# Side-chain replacements in a nanobody designed against RelE

The target was the addiction module toxin RelE from Actinomycetaceae.

Target sequence: MWIFQFHETGCKAVFKKFAPQQALLEDAITHALNAQLETDFVKTKLASRRTFEGLKVYECRVNTGKLPALRVAFTVRDRTVTVVYLSNHIQKSDFTHEIEAFLK

Starting nanobody, numbered sequentially along the chain: EVQLQASGGGLVQPGGSLRLSCAASGITSRIQIMSWYRQAPGKQREVVATIFRSGTTNYQDSVEGRFTISRDMAKNTVYLQMNSLKPEDTAVYFCNAVTQGDDITFYWGQGTQVTVSS

Here is the predicted structure of the unmutated complex.
Amino acid sequence: MWIFQFHETGCKAVFKKFAPQQALLEDAITHALNAQLETDFVKTKLASRRTFEGLKVYECRVNTGKLPALRVAFTVRDRTVTVVYLSNHIQKSDFTHEIEAFLK
Amino acid sequence: EVQLQASGGGLVQPGGSLRLSCAASGITSRIQIMSWYRQAPGKQREVVATIFRSGTTNYQDSVEGRFTISRDMAKNTVYLQMNSLKPEDTAVYFCNAVTQGDDITFYWGQGTQVTVSS
Repeated sequence: MWIFQFHETGCKAVFKKFAPQQALLEDAITHALNAQLETDFVKTKLASRRTFEGLKVYECRVNTGKLPALRVAFTVRDRTVTVVYLSNHIQKSDFTHEIEAFLK
Repeated sequence: EVQLQASGGGLVQPGGSLRLSCAASGITSRIQIMSWYRQAPGKQREVVATIFRSGTTNYQDSVEGRFTISRDMAKNTVYLQMNSLKPEDTAVYFCNAVTQGDDITFYWGQGTQVTVSS
């Protein structure tokens, strides 16, 4: 059983922008990351060479078809997944600049 | 690409049973989880039952013990057996599949109406 957490600062902008749908976005991101965890992250890319609290930061794109597509940066420790950053800028270059500014 | 075809909805009295089917086609090898969602009028779509590639299942508390998700791997089909149906189970039910990878994509079937009424 995985525990999911959303970092307040890193997720704030997306959750404010799509506030009426925040609970749906959290559920969709959690559902998507559960699918990724079944693969032991073999195909999951690092968001940056920088770490968050000493942990590698993975990233993926989540396309639900019914809600805004997002890029998601997350860390894994024990059985806890922490979503450290969300962006609605789905291009990789934009996301990389955002996450590296966040992680500095 | 994945296509999902859901069927099996209908009108049933309280205490009755229905079985929903969801056939998956296309590039199904990347599907990691399949789920049934439901959406009642005026409410948000919610996950009801999930089956993982491993065979592990998960249920919403309100349906656990009454609903059973299962699969036929040869037919790439997922079923939802719904027993002891209640009026609050009335909703449009949607089949969902989620693929693995760096672009995690949801695929949705068309909804099938389930109505539980006296």

Both the structures and the effect of each replacement were inferred from computational predictions rather than measured.

## Trial 1: F106W

The CDR3 replacement F106W ranked far lower than the starting design, which remained the template, the best design so far. Binder Phe106 had rested against target Ala28, His31, Ala32 and Thr64 while pairing its backbone with Asn63. With tryptophan, the nanobody could not be placed reliably, perhaps because the larger ring did not fit this site.

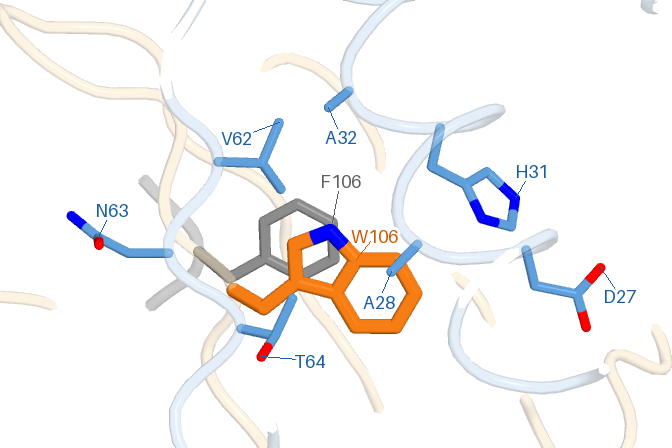
F106W, with the old side chain in gray, the new one in orange and target residues, including Ala28, His31 and Thr64, in blue. In every panel, a dashed line is a polar contact in that particular model; the text counts only contacts that most of the models share.

## Trial 2: F52M

In CDR2, F52M left predicted affinity essentially unchanged and was not retained. Methionine lay against target Asn34 and Glu38 just as phenylalanine had, although binder Ile33 lost contact with target His31. A flexible nonpolar chain could apparently stand in for the aromatic ring.

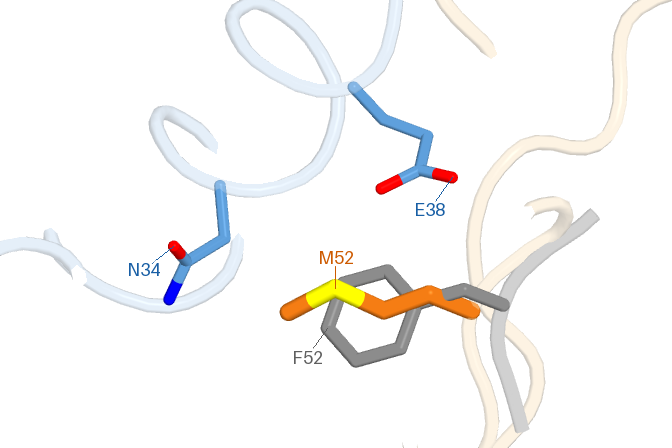
F52M beside target Asn34 and Glu38.

## Trial 3: I33L and F106Y

Together, I33L and F106Y scored far below the template. Binder Ile33, in CDR1, had touched target His31 and Ala35, on the same helix that Phe106 contacted. No dependable binding geometry emerged. Either leucine's different branching or tyrosine's added hydroxyl could have disturbed this packing.

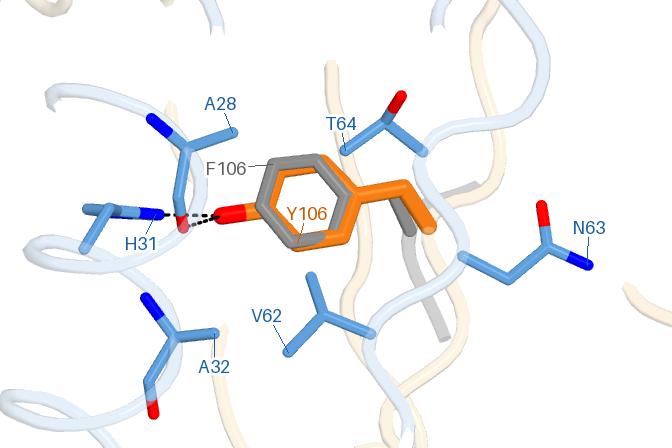
F106Y with target Ala28, His31, Ala32 and Thr64.

## Trial 4: D102Y and I104W

The CDR3 pair D102Y and I104W was computed to be unfavorable. Binder Asp102 had formed a salt bridge with target Lys45, and binder Ile104 had nestled among target Ala32, Gln36 and Cys60. The variant's placement was uncertain, leaving the lost charge and the added aromatic bulk as possible causes.

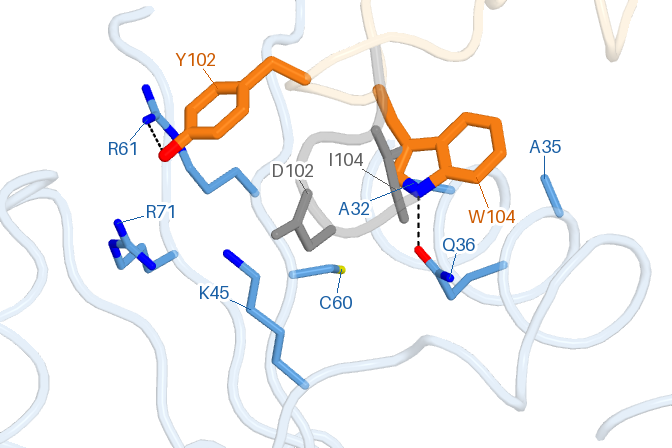
I104W and D102Y near target Ala32, Gln36, Lys45, Cys60 and Arg61.

## Trial 5: S54R and D102S

Predicted affinity rose with S54R and D102S, and this variant became the template. In CDR2, Ser54 had only grazed target Glu38, whereas the longer arginine hydrogen-bonded to its backbone. Binder Ser102 gave up the salt bridge to target Lys45 but kept the backbone pairing with Arg61 and added hydrogen bonds to the backbones of Lys43 and Lys45.

Elsewhere, binder Tyr37, Thr56 and Thr99 gained hydrogen bonds to target His31, Glu38 and Gln36, respectively, while binder Asp103 lost its salt bridge to target Arg61. The new bonds may have outweighed the lost charge pairs, but neither replacement could be credited alone.

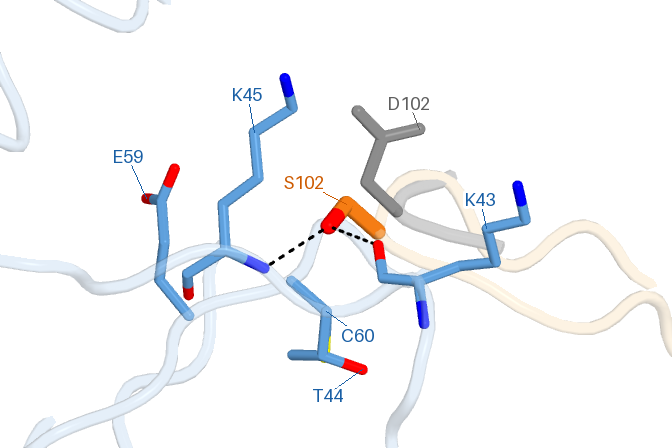
D102S beside target Lys43, Thr44 and Lys45.

## Trial 6: N96D and T105S

A large predicted loss followed N96D and T105S. In CDR3, Asn96 had only brushed target His31, and Thr105 target Asn63, yet the variant yielded no reliable complex. Such light contacts did not explain the size of the effect.

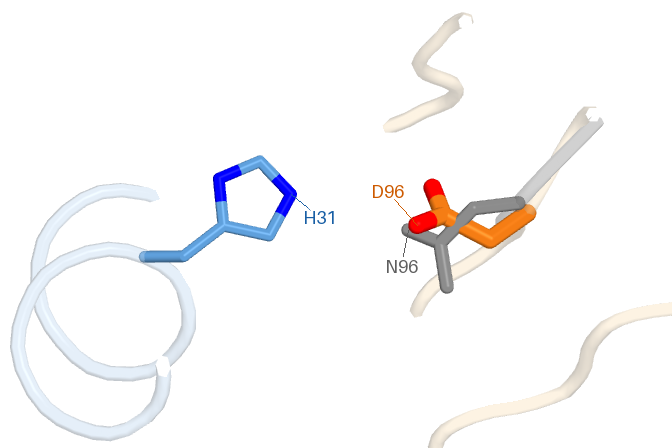
N96D near target His31, with the variant laid onto the template's pose.

## Trial 7: Q32M and F52M

Combining Q32M with F52M ranked lower than the template. In CDR1, Met32 kept glutamine's contact with target Ala35 and also reached Glu38 and Thr39, while binder Met52 preserved the contacts of phenylalanine. However, binder Tyr37 and Thr56 lost their hydrogen bonds, and Val98 parted from target Ala35. These losses may have cost more than the added packing supplied.

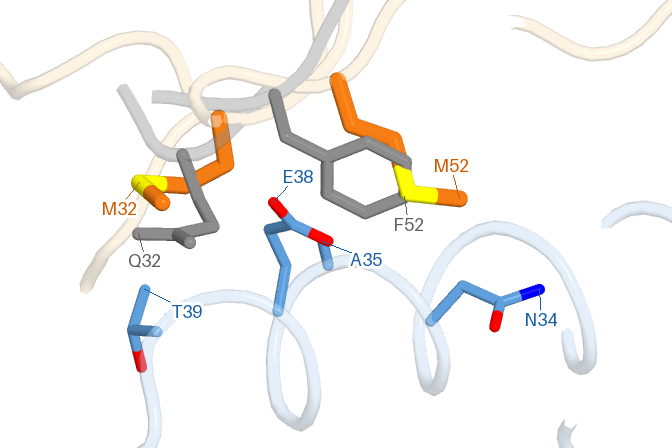
Q32M and F52M with target Asn34, Ala35, Glu38 and Thr39.

## Trial 8: Q32M

On its own, Q32M scored below the template. Methionine touched target Thr39 as well as Ala35, but the hydrogen bond from binder Thr56 to target Glu38 again disappeared. Glutamine's amide may suit this partly polar end of the helix better than a nonpolar chain.

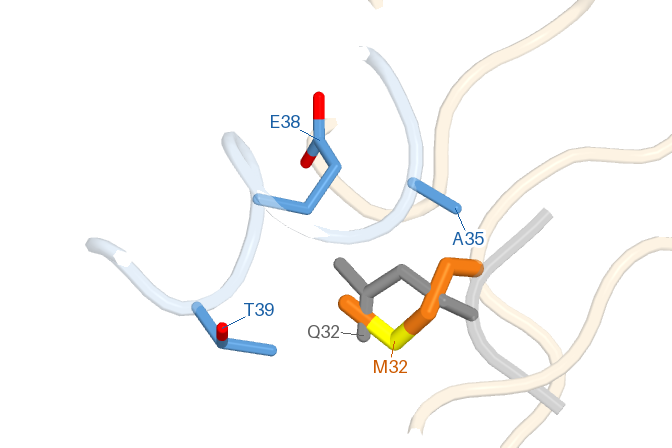
Q32M beside target Ala35, Glu38 and Thr39.

## Trial 9: I104V

Predicted affinity fell with I104V. Valine, one carbon smaller, kept the packing against target Ala32 and Gln36 and the backbone pairing with Arg61 and Asn63, but no longer reached Cys60. Binder Thr56, Thr99 and Ser102 also lost hydrogen bonds, suggesting a looser fit in this template.

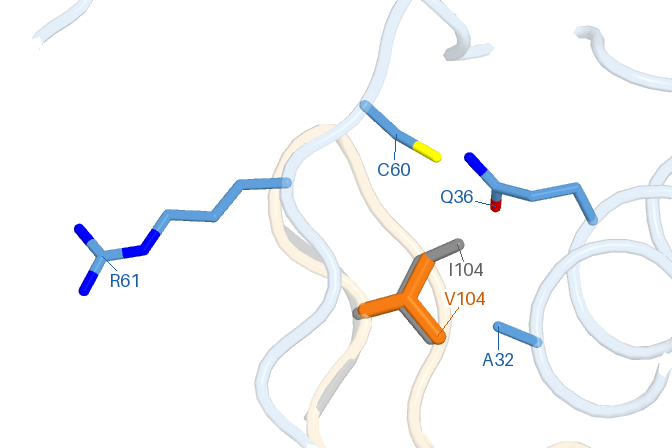
I104V among target Ala32, Gln36, Cys60 and Arg61.

## Trial 10: T99I and F106Y

T99I with F106Y was computed to be strongly unfavorable. Binder Thr99 had bonded to target Gln36 through its backbone, which isoleucine could in principle also do, but the predicted complex was too uncertain to show new contacts. Suspicion again fell on placing a tyrosine hydroxyl in the largely nonpolar site of binder Phe106, although that replacement was not isolated.

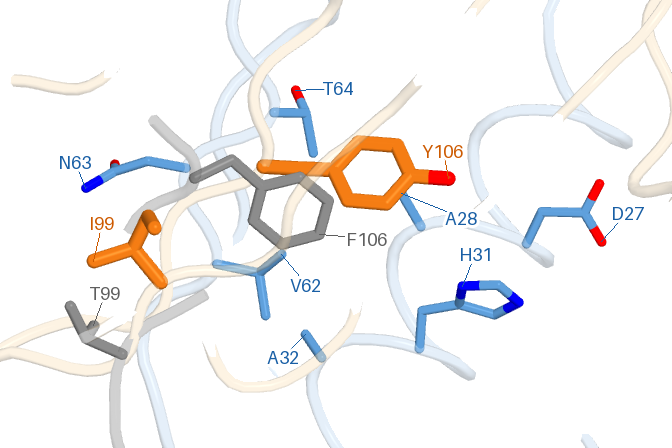
F106Y and T99I, with target Ala28, His31, Ala32 and Thr64.

## Trial 11: N96L and I104V

N96L together with I104V ranked higher, and both entered the template. Binder Val104 again fell short of target Cys60, and binder Leu96, like the asparagine before it, scarcely met target His31. Binder Gln32 and Ile33 gained packing against target Glu38 and Asn34, respectively, and binder Tyr37 bonded to target Asp27, while binder Thr56, Val98 and Thr99 lost contacts.

Since I104V alone had been unfavorable on the same template, the gain could be traced to N96L, at least alongside valine. Leucine's own contact did not explain it; an indirect effect on how the nanobody sat against the helix was plausible.

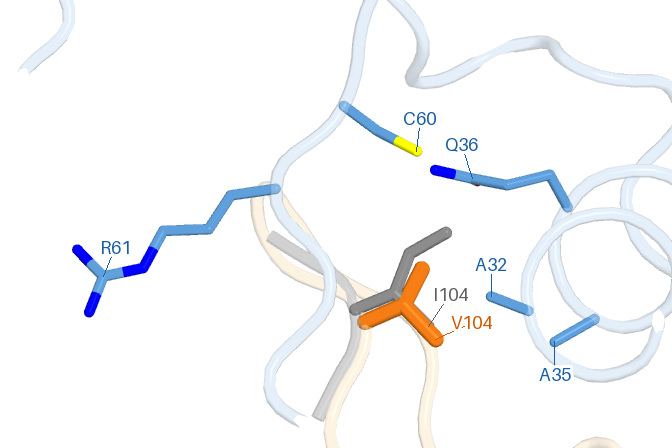
I104V with target Ala32, Ala35, Gln36, Cys60 and Arg61.

## Trial 12: S35G and R54W

With S35G and R54W, predicted affinity fell sharply. Binder Ser35 had hydrogen-bonded to target His31, and binder Arg54 by now formed salt bridges with target Glu38 and Asp40. Glycine lacks the hydroxyl and tryptophan the charge, so either could explain why no convincing binding arrangement was found.

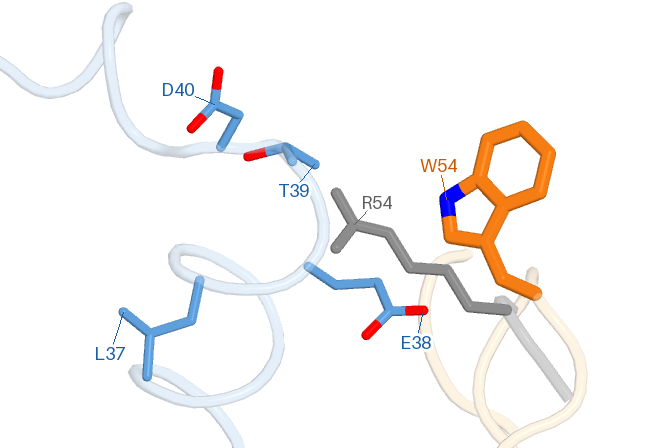
R54W beside target Leu37, Glu38, Thr39 and Asp40.

## Trial 13: F52A and F106V

The variant carrying F52A and F106V ranked far lower than the template. Binder Ala52 still touched target Glu38 but not Asn34. Binder Val106 kept its backbone bond to target Asn63 and its contact with Ala28, but lost His31, Ala32 and Thr64. Removing both rings probably left too little packing, despite some new contacts elsewhere.

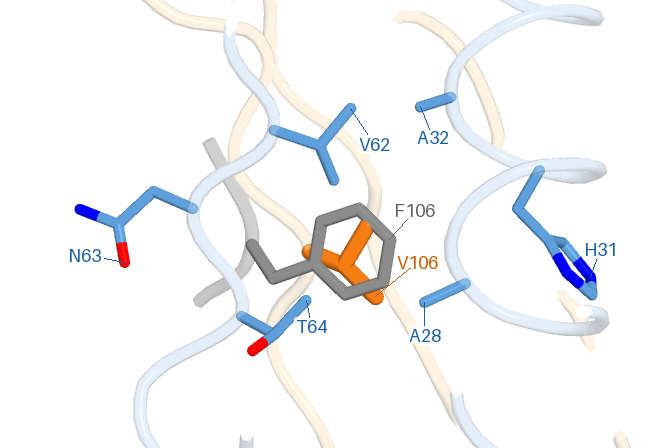
F106V with target Ala28, His31, Ala32, Asn63 and Thr64.

## Trial 14: T105R

The single replacement T105R brought a large predicted loss. In this template, binder Thr105 lay against target Asn63 and hydrogen-bonded to it. Arginine lost both interactions and put a positive charge near target Arg61, while binder Asp103 lost its contacts with target Arg61 and Asn63. Repulsion and the broken polar contacts probably both contributed.

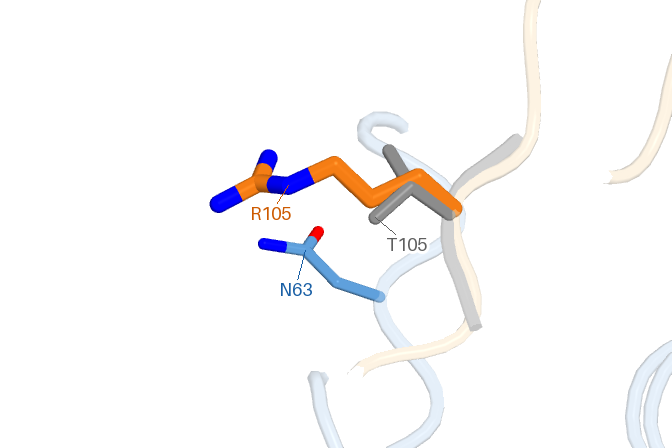
T105R beside target Asn63.

## Trial 15: S35N and F106Y

S35N paired with F106Y scored far below the template. The old binder residues had both engaged target His31, serine by a hydrogen bond and phenylalanine by packing. Two larger side chains may have crowded the histidine, but the variant could not be positioned well enough to tell.

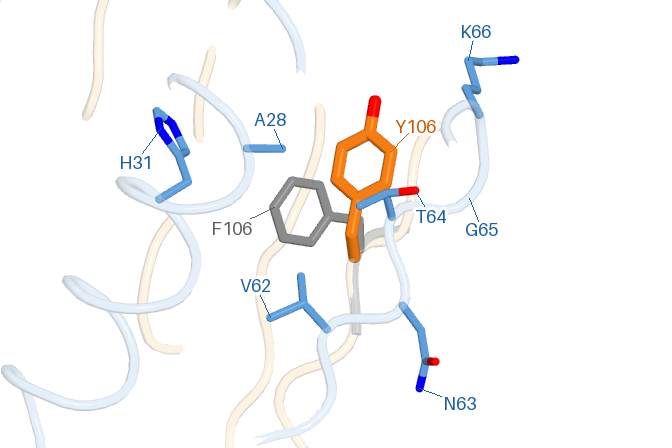
F106Y near target Ala28, His31 and Thr64, with the variant laid onto the template's pose.

## Trial 16: R54S and V104I

Restoring two starting residues through R54S and V104I was computed to be highly unfavorable. Binder Ile104 regained target Cys60, but binder Ser54 hardly reached target Glu38 and lost arginine's hydrogen bonds and salt bridges. Because isoleucine had outranked valine in trial 9, losing arginine seemed the likelier cause, although the template had since changed.

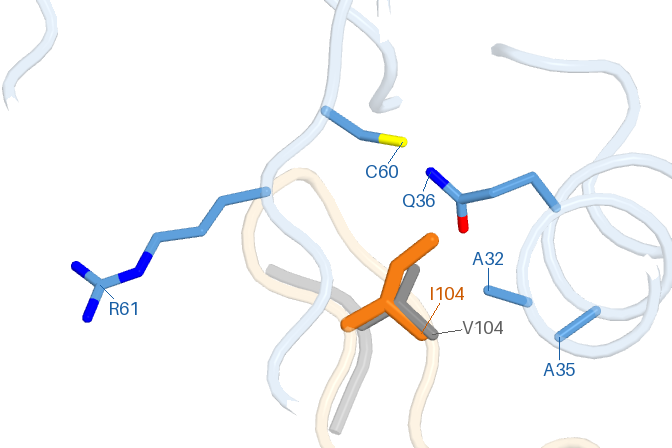
V104I among target Ala32, Gln36, Cys60 and Arg61.

## Trial 17: T50S

T50S scored above the template and was carried forward. At this CDR2 position, both threonine and serine made only marginal contact with target His31. Elsewhere, binder Arg53 gained packing and a backbone hydrogen bond with target Glu38, and binder Gln32 reached target Thr39, while binder Tyr37 lost its bond to target His31. Removing a methyl group may have let CDR2 settle against the end of the helix.

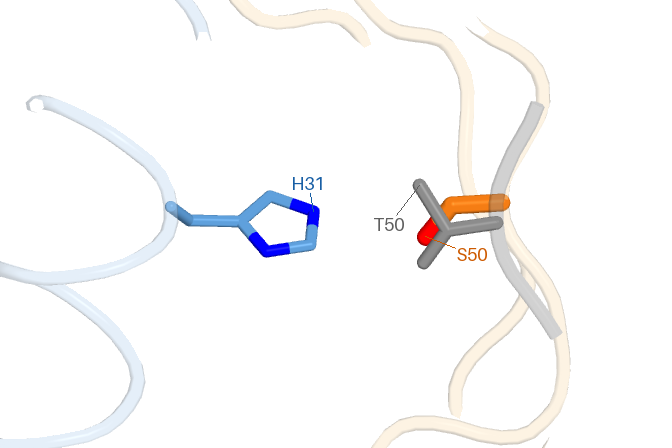
T50S beside target His31.

## Trial 18: I33T and R53N

Predicted affinity dropped steeply with I33T and R53N. Binder Ile33 had covered target His31, Asn34 and Ala35, and binder Arg53 had leaned against target Glu38. The variant gave no trustworthy complex, possibly because threonine offered less nonpolar surface, or because asparagine removed a positive charge beside an acidic patch.

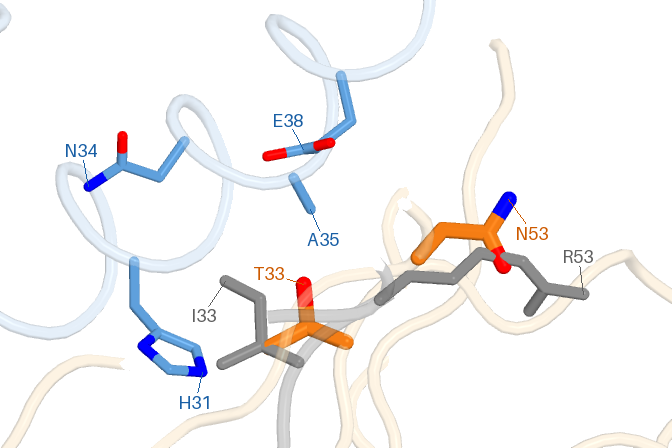
I33T and R53N with target His31, Asn34, Ala35 and Glu38.

## Trial 19: F52T and Q100D

F52T with Q100D ranked lower, leaving the template unchanged. Binder Thr52 gained a hydrogen bond to target Glu38 but lost Asn34. In CDR3, Asp100 formed a salt bridge with target Lys43 in place of glutamine's packing and hydrogen bonds with target Gln36 and Thr39. Binder Gln32 also parted from target Glu38 and Thr39. The new interactions apparently did not repay the lost helix contacts.

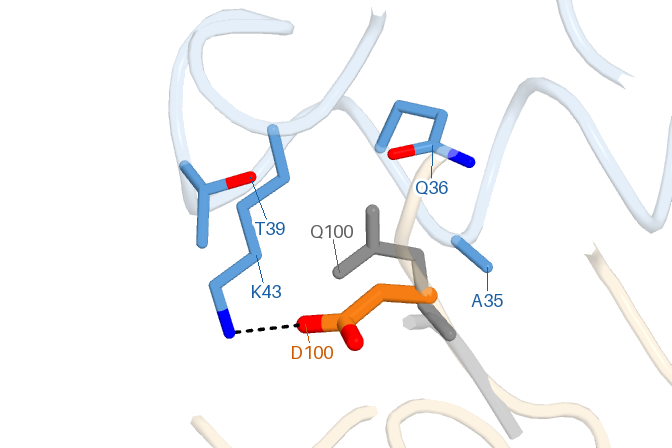
Q100D near target Ala35, Gln36, Thr39 and Lys43.

## The resulting design and what RelE wants from a binder

The best design was that of trial 17, which carried T50S, S54R, N96L, D102S and I104V. It ranked far higher than the starting nanobody, and its interface was predicted with confidence.

Final sequence: EVQLQASGGGLVQPGGSLRLSCAASGITSRIQIMSWYRQAPGKQREVVASIFRRGTTNYQDSVEGRFTISRDMAKNTVYLQMNSLKPEDTAVYFCLAVTQGSDVTFYWGQGTQVTVSS

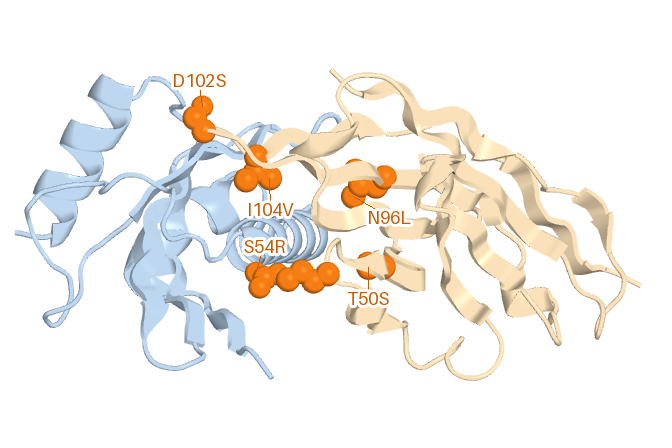
The whole final complex, with the target in pale blue, the binder in pale orange and the side chains that differ from the start as orange spheres.

The predictions favored a CDR3 that paired its backbone with target Arg61 and Asn63 while laying nonpolar side chains against the helix from Ala28 to Gln36. On the binder, this meant phenylalanine at 106 and a branched aliphatic residue at 104, with valine coming out ahead only alongside Leu96. Binder Thr105 added a hydrogen bond to target Asn63, and binder Gln100 bonded to target Gln36 and Thr39.

Along the helix, the preferred binder residues were polar Gln32, nonpolar Ile33, small Ser35 and Ser50, and phenylalanine at 52, where methionine had done about as well in the starting design. The acidic patch at target Glu38 and Asp40 was best met by binder Arg54, supported by Arg53. Binder Ser102 arrived with Arg54, and its own contribution remained unresolved.

The predictions argued against methionine at binder position 32 and against arginine at 105, near target Arg61. Every variant that replaced binder Phe106, Ile33, Ser35 or Arg54 ranked far lower, although only F106W was tested alone. Overall, they favored preserving the close fit around target His31 and the backbone pairing, and directing positive charge toward the acidic end of the helix.